Substitutions in a nanobody directed at a Trp operon repressor

The target is the Trp operon repressor from Luteibacter.

Target sequence: MKRRSLDPETPSDSAETSLCEALLGLSSVEEMRAFLHDLCTPAEIEVMVDRWRVVPHLLEGRSYREIHERTAVSITTIGRVARYLNQGNGGYMAAAARRNLGGDA

Starting nanobody, numbered sequentially along the chain: EVQLVESGGGLVKPGGSLRLSCAASGFPLRYHTMAWFRQAPGKEREFVSKIDPAGSIYYADSVKGRFTISRDNAKNSLYLQMNSLRAEDTAVYYCARSNIEPNGYSYIWGQGTLVTVSS

Modelled complex:
């Protein structure tokens, strides 16, 4: 049962697009950091940072064990990032390519 | 499902040219390192060329200057232009996509296309 008597809107594709557009409109690391810290809890930031920092290691061909030892990121998280690099939506790779991350594959 | 289908192999005289194609399906080719390998009879499969998502291109020394890798992201296809062909280029040519594994990389392979260079 709902906690309040409301009939809230179902988020649409336009709502997610609007968030993406807000992100694209930011013009510096400082603005982006501020936006992410307003939008997310500290725990959410930590998860996102852990997922992202694993990407270059995977693209360099490091083993999950070596990445875990270097970063303390869980094997489960590393495996999730690898799965999305292999068969995801392409977002990690689009970002990594723009930053020229990852060496030999 | 990930599939790679090579085409364009055949018989060609030394000094000739061939263009190999690889149609990729089940994934957007632009987000993955794509490669060509070849395997001559009785030999191990060997690296020929690769192109990474950033567009960096690498060639084996034995083909550098004669072979050109390229991709067409709109057609989701990978190509290998082979010029100045020699008898030692005779092999089955494989299209490959890198695949991240717990202990490094492996490759997902196509079925291959035969290139025969002979008089």
């Amino acid at each position: 049962m709902k906690r309040r008597s409301l009939d809230p809107e179902t988020p649409s594709d336009s709502a997610e697009t609007s968030l993406c557009e807000a992100l694209l409109g930011l013009s510096s690391v400082e603005e982006m950091r501020a936006f992410l810290h307003d939008l997310c809890t500290p725990a959410e930031i930590e998860v996102m940072v852990d997922r992202w920092r694993v990407v270059p290691h995977l693209l360099e061909g490091r083993s999950y064990r070596e990445i875990h030892e270097r970063t303390a990121v869980s094997i489960t998280t590393i495996g999730r990032v690898a799965r999305y690099l292999n068969q995801g939506n392409g977002g990690y790779m689009a970002a990594a390519a723009r930053r020229n991350l990852g060496g030999d594959a | 499902e990930v599939q790679l289908v090579e085409s364009g192999g055949g018989l060609v005289k030394p000094g000739g040219s061939l263009r190999l194609s690889c149609a990729a399906s089940g994934f957007p080719l632009r987000y993955h390192t794509m490669a060509w390998f070849r395997q001559a009879p009785g030999k191990e499969r060997e690296f020929v060329s690769k192109i990474d998502p950033a567009g960096s291109i690498y060639y084996a020394d034995s083909v550098k200057g004669r072979f050109t890798i390229s991709r067409d992201n709109a057609k989701n296809s990978l190509y290998l232009q082979m010029n100045s062909l020699r008898a030692e280029d005779t092999a089955v040519y494989y299209c490959a996509r890198s695949n991240i594994e717990p202990n490094g990389y492996s490759y997902i392979w196509g079925q291959g296309t035969l290139v025969t260079v002979s008089s």

All structures and binding outcomes described here are computational predictions, and none has been measured.

1. The first mutant carries p.Pro53Tyr in the binder's CDR2, where proline rests against target Met93. It ranks higher than the starting design and becomes the incumbent. Tyrosine keeps that contact, reaches target Leu59, Ala96 and Ala97, and hydrogen-bonds to the backbone of target Leu101. Its ring probably covers a nonpolar helical surface that proline is too compact to span.

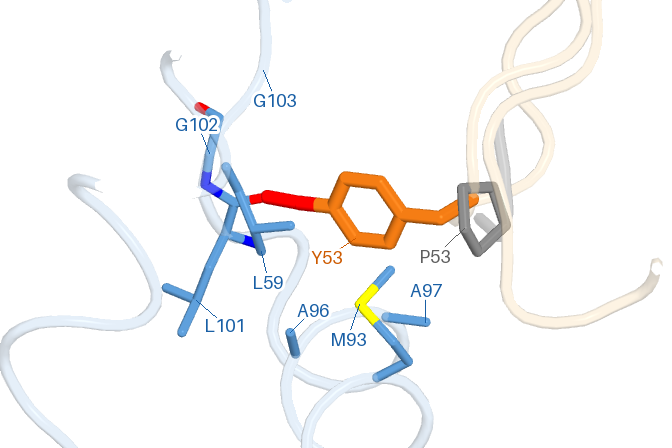
The p.Pro53Tyr site, with the old side chain gray, the new one orange, and target residues including Leu59, Met93 and Leu101 blue. Each close-up shows one of several predicted models, with close polar atoms joined by dashes; the text goes by what most predictions agree on, which may be fewer bonds.

2. In p.Gly26Pro + p.His32Ala + p.Gly104Leu + p.Tyr105Phe, the replaced CDR1 residues are Gly26, whose backbone hydrogen-bonds to target Gln87, and His32, which contacts target Asn86. In CDR3, Gly104 grazes target Gly61 and Ser63, and Tyr105 grazes Gly61. The mutant ranks far lower. No reliable binding arrangement emerges, so contacts cannot identify the cause.

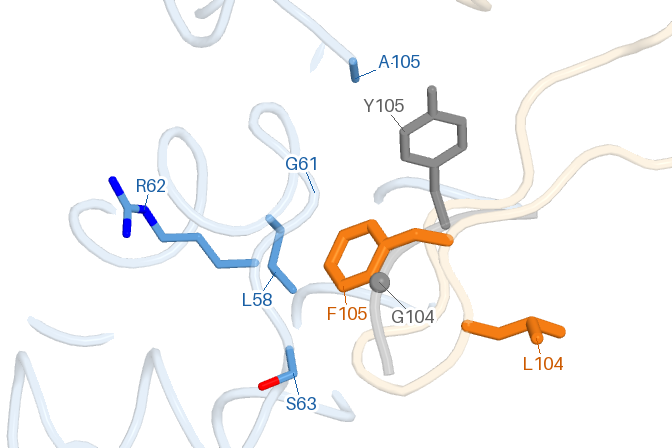
The substitutions p.Tyr105Phe + p.Gly104Leu, overlaid on the incumbent's pose near target Gly61, Arg62 and Ser63.

3. The mutant p.Phe27Ile + p.Ile100Val + p.Gly104Glu + p.Tyr105Ala shortens CDR3 Ile100, which lies against target Leu58, Leu85 and Asn86 and bonds to Asn86 through its backbone. Binder Phe27 only brushes target Gln87, and the other replaced residues skim the target around Gly61. Binding is predicted to diminish sharply, and the nanobody's placement is uncertain. Lost nonpolar contact at position 100 is one possible contributor.

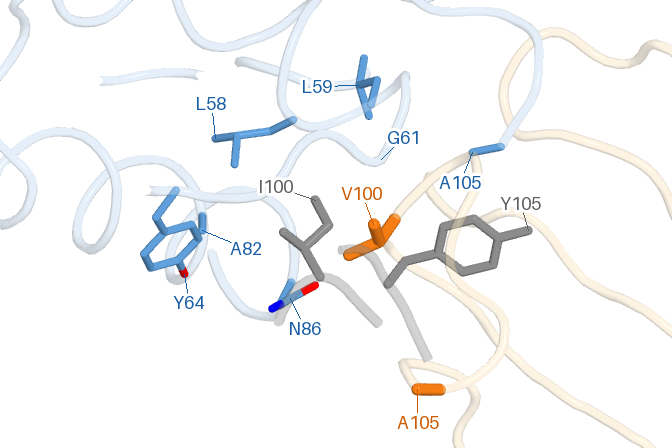
The substitutions p.Ile100Val + p.Tyr105Ala, overlaid on the incumbent's pose beside target Leu58, Gly61 and Asn86.

4. With p.Tyr31Met + p.Tyr53Met + p.Asn103Gln, flexible chains replace the CDR1 ring on target Gly90 and Met93 and the CDR2 ring on the adjoining nonpolar patch. Binder Asn103 lightly touches target Ser63. This mutant is expected to be a much weaker binder. Its contacts cannot be assigned with confidence, but methionine may lack the flat, rigid surface these sites seem to favor.

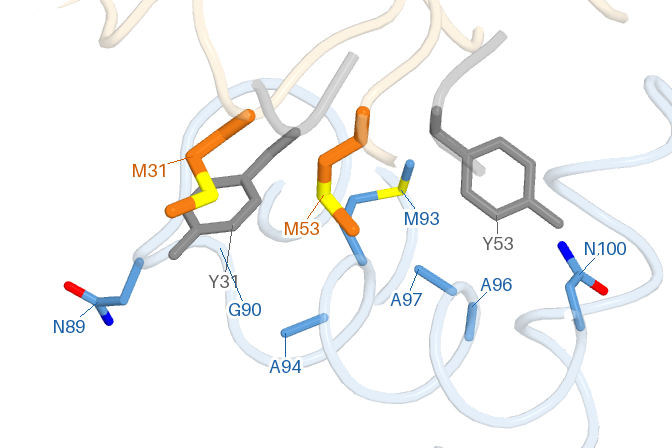
The substitutions p.Tyr53Met + p.Tyr31Met with target Gly90, Met93 and Ala97.

5. The combination p.Gly26Ala + p.His32Gln + p.Asp52Glu + p.Tyr58Arg alters the CDR1 residues that meet target Gln87 and Asn86, along with CDR2 residues that have no stable partner. Its rank is essentially unchanged, and the incumbent stays. Ala26 keeps the backbone bond, Gln32 bonds to the backbone of target Leu85, and Arg58 remains unengaged. Binder Ala54 gains contact with target Ala97, while Glu52 presses against target Asp104, where charge repulsion may offset any gains.

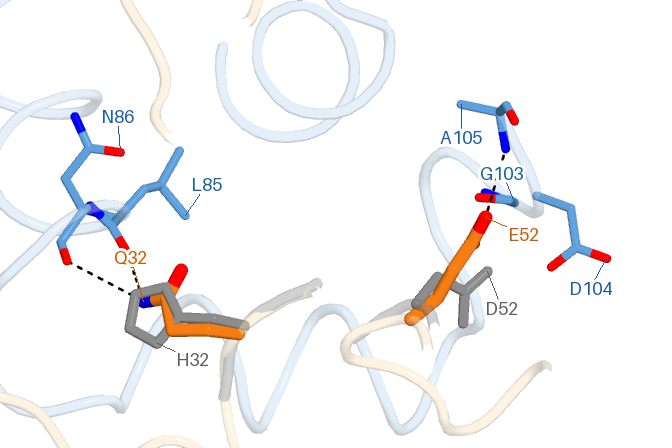
The substitutions p.His32Gln + p.Asp52Glu with target Leu85, Asn86 and Asp104.

6. Alone, p.Tyr58Leu removes a CDR2 ring that makes no lasting contact with the target. Predicted binding is about the same, and the substitution is not kept. Leucine finds no partner either, which probably explains the indifference, although binder Ile100 loses its packing against target Asn86.

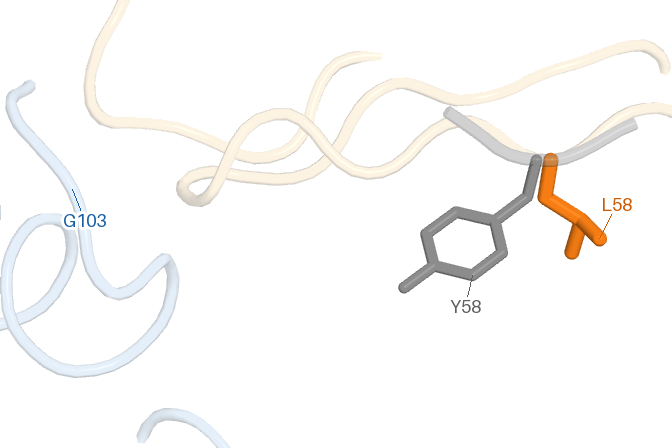
The p.Tyr58Leu site near target Gly103.

7. In p.Asp52Ser + p.Tyr53Pro + p.Ala54Ser, the tyrosine spanning target Leu59, Met93, Ala96 and Ala97 reverts to proline. Of its neighbors, Asp52 is unengaged and Ala54 brushes target Ala97 and Asn100. The set is predicted to impair binding. Pro53 retains only Met93, Ser52 has no steady partner, and Ser54 grazes target Gly102. Loss of the ring's coverage is the likeliest reason, though the serines may contribute.

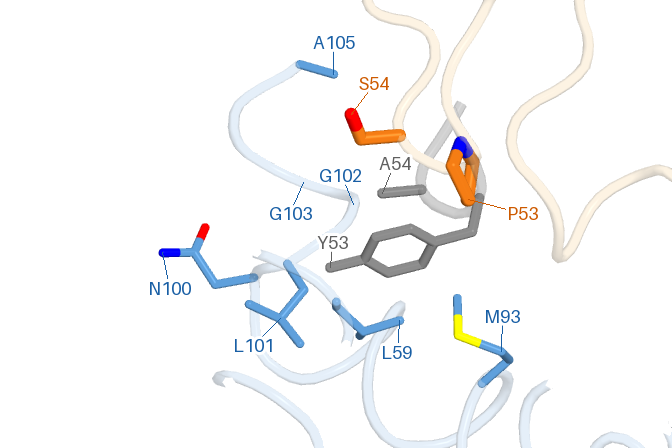
The substitutions p.Tyr53Pro + p.Ala54Ser with target Leu59, Met93 and Gly102.

8. The mutant p.Tyr53Gln + p.Pro102Val + p.Asn103His changes the same ring together with CDR3 Pro102, which lies against target Tyr64 and shares a backbone hydrogen bond with it. Binder Asn103 skims target Ser63. The result ranks far below the incumbent and yields no dependable pose. Polar glutamine may suit the nonpolar patch poorly, and losing proline may loosen CDR3, but the effects cannot be separated.

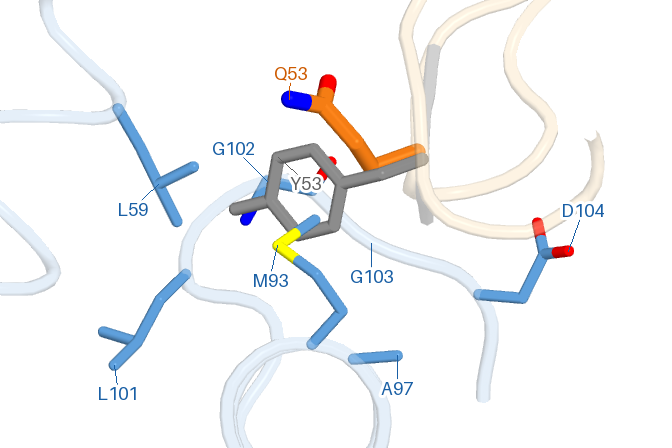
The p.Tyr53Gln site with target Leu59, Met93 and Ala97.

9. The substitution p.Gly26Thr adds a branched side chain where the binder's backbone bonds to target Gln87. The mutant ranks about level with the incumbent, which is retained. That bond disappears, as does the packing of binder Ile100 against target Asn86, suggesting that neither is essential here.

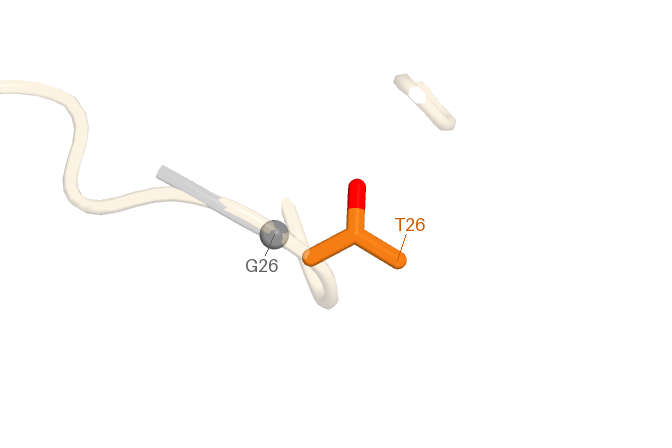
The p.Gly26Thr site, with no target residue near enough to draw.

10. In p.Gly26Asn + p.Tyr31Leu + p.Ala54Phe + p.Gly104Asp, the contacts at stake are the backbone bond to target Gln87 and the ring on target Gly90 and Met93. Binder Ala54 and Gly104 make only glancing contact, near target Ala97 and Gly61 respectively. A much weaker binder is expected. The complex is too uncertain to interpret, though a missing ring at 31 or crowding at either small residue could be responsible.

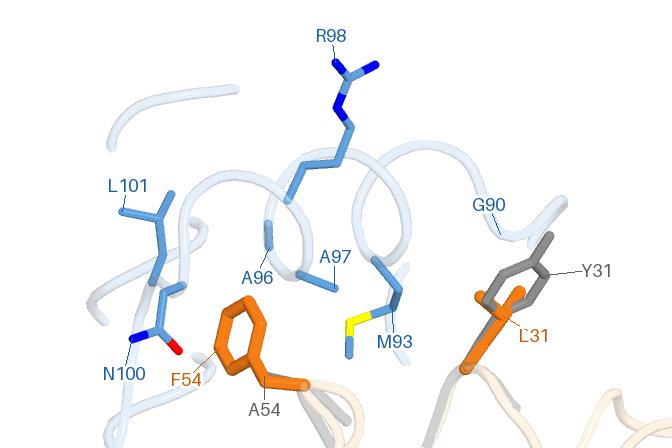
The substitutions p.Tyr31Leu + p.Ala54Phe, overlaid on the incumbent's pose near target Gly90, Met93 and Ala97.

11. The mutant p.Tyr31Trp + p.Tyr53Phe + p.Ile100Tyr changes a packing residue in each CDR. Tyr31 meets target Gly90 and Met93, Tyr53 covers the neighboring patch, and Ile100 meets target Leu58, Leu85 and Asn86. Together the substitutions are predicted to improve binding, and all are carried forward. Trp31 adds target Ala94, Tyr100 adds target Leu59 and Met93, and Phe53 keeps its packing without the bond to target Leu101. Binder Ala54 settles against target Ala97, and binder Arg97 replaces Gly26 as the partner of target Gln87. Broader aromatic coverage around Met93 plausibly explains the gain, though no single substitution can be credited.

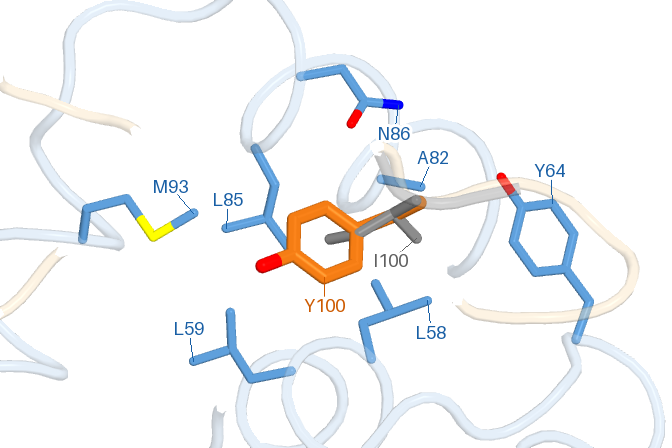
The p.Ile100Tyr site with target Leu58, Leu59, Leu85, Asn86 and Met93.

12. With p.Tyr105Val, CDR3 exchanges a ring lying against target Gly61 and Ala105 for a short branched chain. Predicted binding holds about steady, and the incumbent remains. Valine merely brushes target Leu58 and Gly61, so the ring's contacts appear to contribute little.

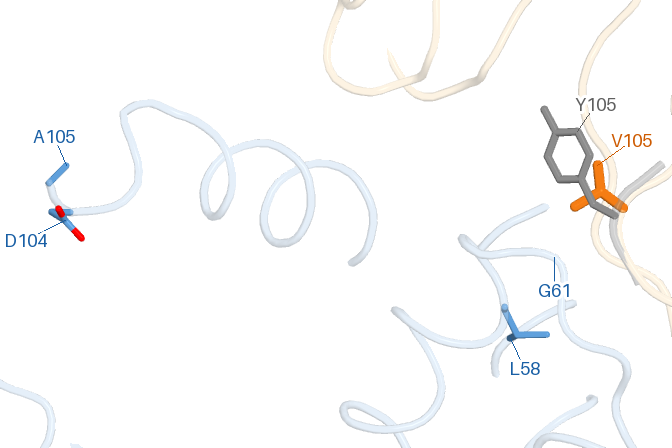
The p.Tyr105Val site with target Leu58, Gly61 and Ala105.

13. The set p.Pro28Thr + p.Trp31Gly + p.Phe53Pro + p.Tyr100Ile replaces an unengaged CDR1 proline and the aromatic residues surrounding target Met93. It is predicted to impair binding severely. No trustworthy arrangement is found, which is consistent with the rings jointly anchoring the interface.

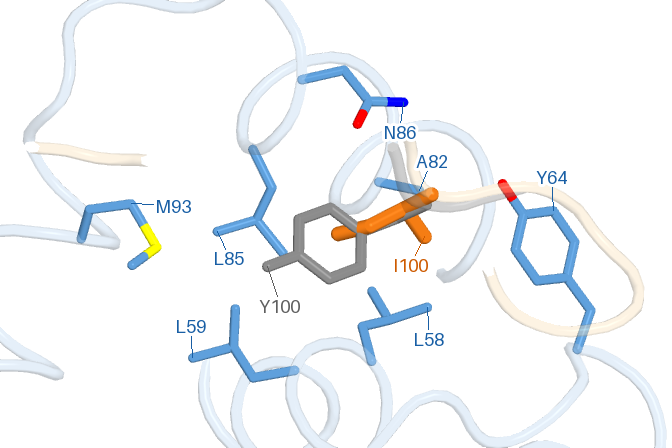
The p.Tyr100Ile site with target Leu58, Leu85, Asn86 and Met93.

14. The single substitution p.Phe53Pro removes just the ring over target Leu59, Met93, Ala96 and Ala97. This mutant ranks lower. Proline touches only Met93, and binder Tyr100 loses its own contact with that methionine. The ring at 53 therefore seems both to cover the patch and to help seat CDR3.

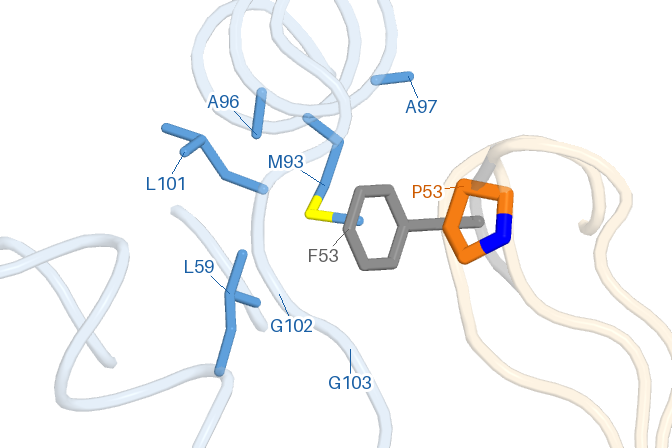
The p.Phe53Pro site with target Leu59, Met93, Ala96 and Ala97.

15. In p.Asp52Ser + p.Phe53Tyr + p.Ser98Arg + p.Tyr105Ala, the ring on that patch regains its hydroxyl. Beforehand, Asp52 has no stable partner, Ser98 grazes target Asn86, and Tyr105 rests on target Gly61 and Ala105. The combination is predicted to boost binding and becomes the incumbent. Tyr53 again bonds to the backbone of target Leu101, and the binder's new Ala105 forms a backbone-to-backbone bond with target Gly61. The target's terminal Ala105 now contacts binder Tyr53 and Ala54 and hydrogen-bonds to binder Ser56, while binder Gly26 recovers its bond to target Gln87. Ser52 only skims the target's tail, and Arg98 has no steady contact. Removing a negative charge near target Asp104 may let the tail approach CDR2, but the contributions are unresolved, and p.Asp52Ser also occurs in the lower-ranking mutant 7.

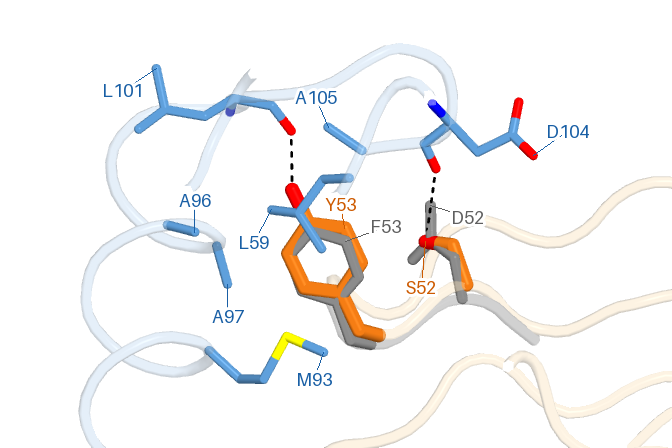
The substitutions p.Phe53Tyr + p.Asp52Ser with target Met93, Leu101, Asp104 and Ala105.

16. The mutant p.Ala54Ser + p.Tyr100Val + p.Gly104Asp alters the alanine against target Ala97 and Ala105, the ring among target Leu58, Leu59, Leu85, Asn86 and Met93, and the glycine skimming target Gly61 to Ser63. It ranks far lower, with no credible pose from which to read contacts. Valine may underfill the nonpolar site, and aspartate may fit poorly where glycine sits beside the target loop.

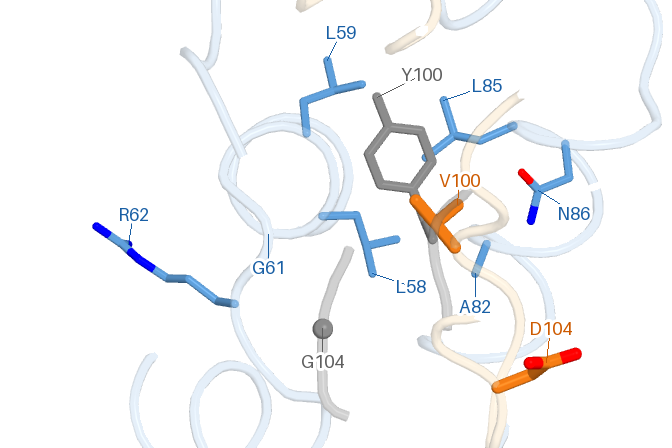
The substitutions p.Tyr100Val + p.Gly104Asp, overlaid on the incumbent's pose near target Leu58, Gly61, Arg62 and Leu85.

The best design overall is mutant 15, which ranks far higher than the starting nanobody and has a confidently predicted interface. Relative to the start, it carries p.Tyr31Trp + p.Asp52Ser + p.Pro53Tyr + p.Ser98Arg + p.Ile100Tyr + p.Tyr105Ala.

Final sequence: EVQLVESGGGLVKPGGSLRLSCAASGFPLRWHTMAWFRQAPGKEREFVSKISYAGSIYYADSVKGRFTISRDNAKNSLYLQMNSLRAEDTAVYYCARRNYEPNGASYIWGQGTLVTVSS

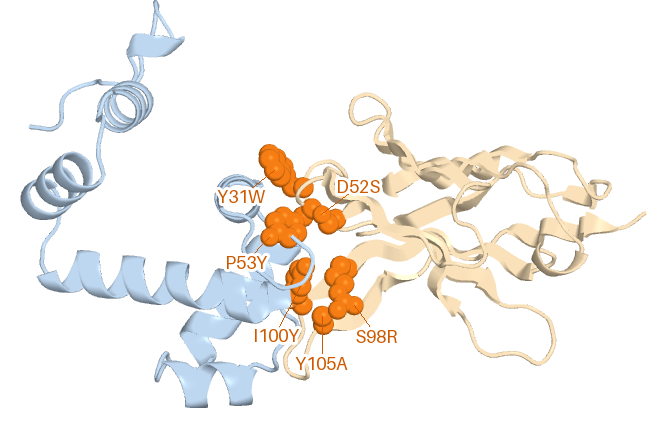
The whole final complex, with the target pale blue, the binder pale orange, and side chains that differ from the start as orange spheres.

Against this target, the predictions favor aromatic side chains at binder positions 31, 53 and 100, gathered around target Met93 and the nearby helical leucines and alanines. The evidence is clearest at 53, where tyrosine and phenylalanine each outrank proline in single substitutions. Trp31 and Tyr100 are supported only as part of a group.

Around this core, the favored model places hydrogen bonds from binder Arg97, Asn99 and the Tyr100 backbone to target Asn86, and pairs the backbones of binder Pro102 and Ala105 with target Tyr64 and Gly61. Small, uncharged residues at binder 52 and 54 lie beside the target's tail, whose Asp104 forms a salt bridge with binder Lys50. Binder positions 26, 58 and 105 tolerate some variation.

The predictions disfavor trading the core rings for small or flexible side chains. Every mutant that puts valine at binder 100 or replaces binder Gly104 also ranks far lower. Those changes always come with others, so avoiding them is a precaution whose basis remains uncertain.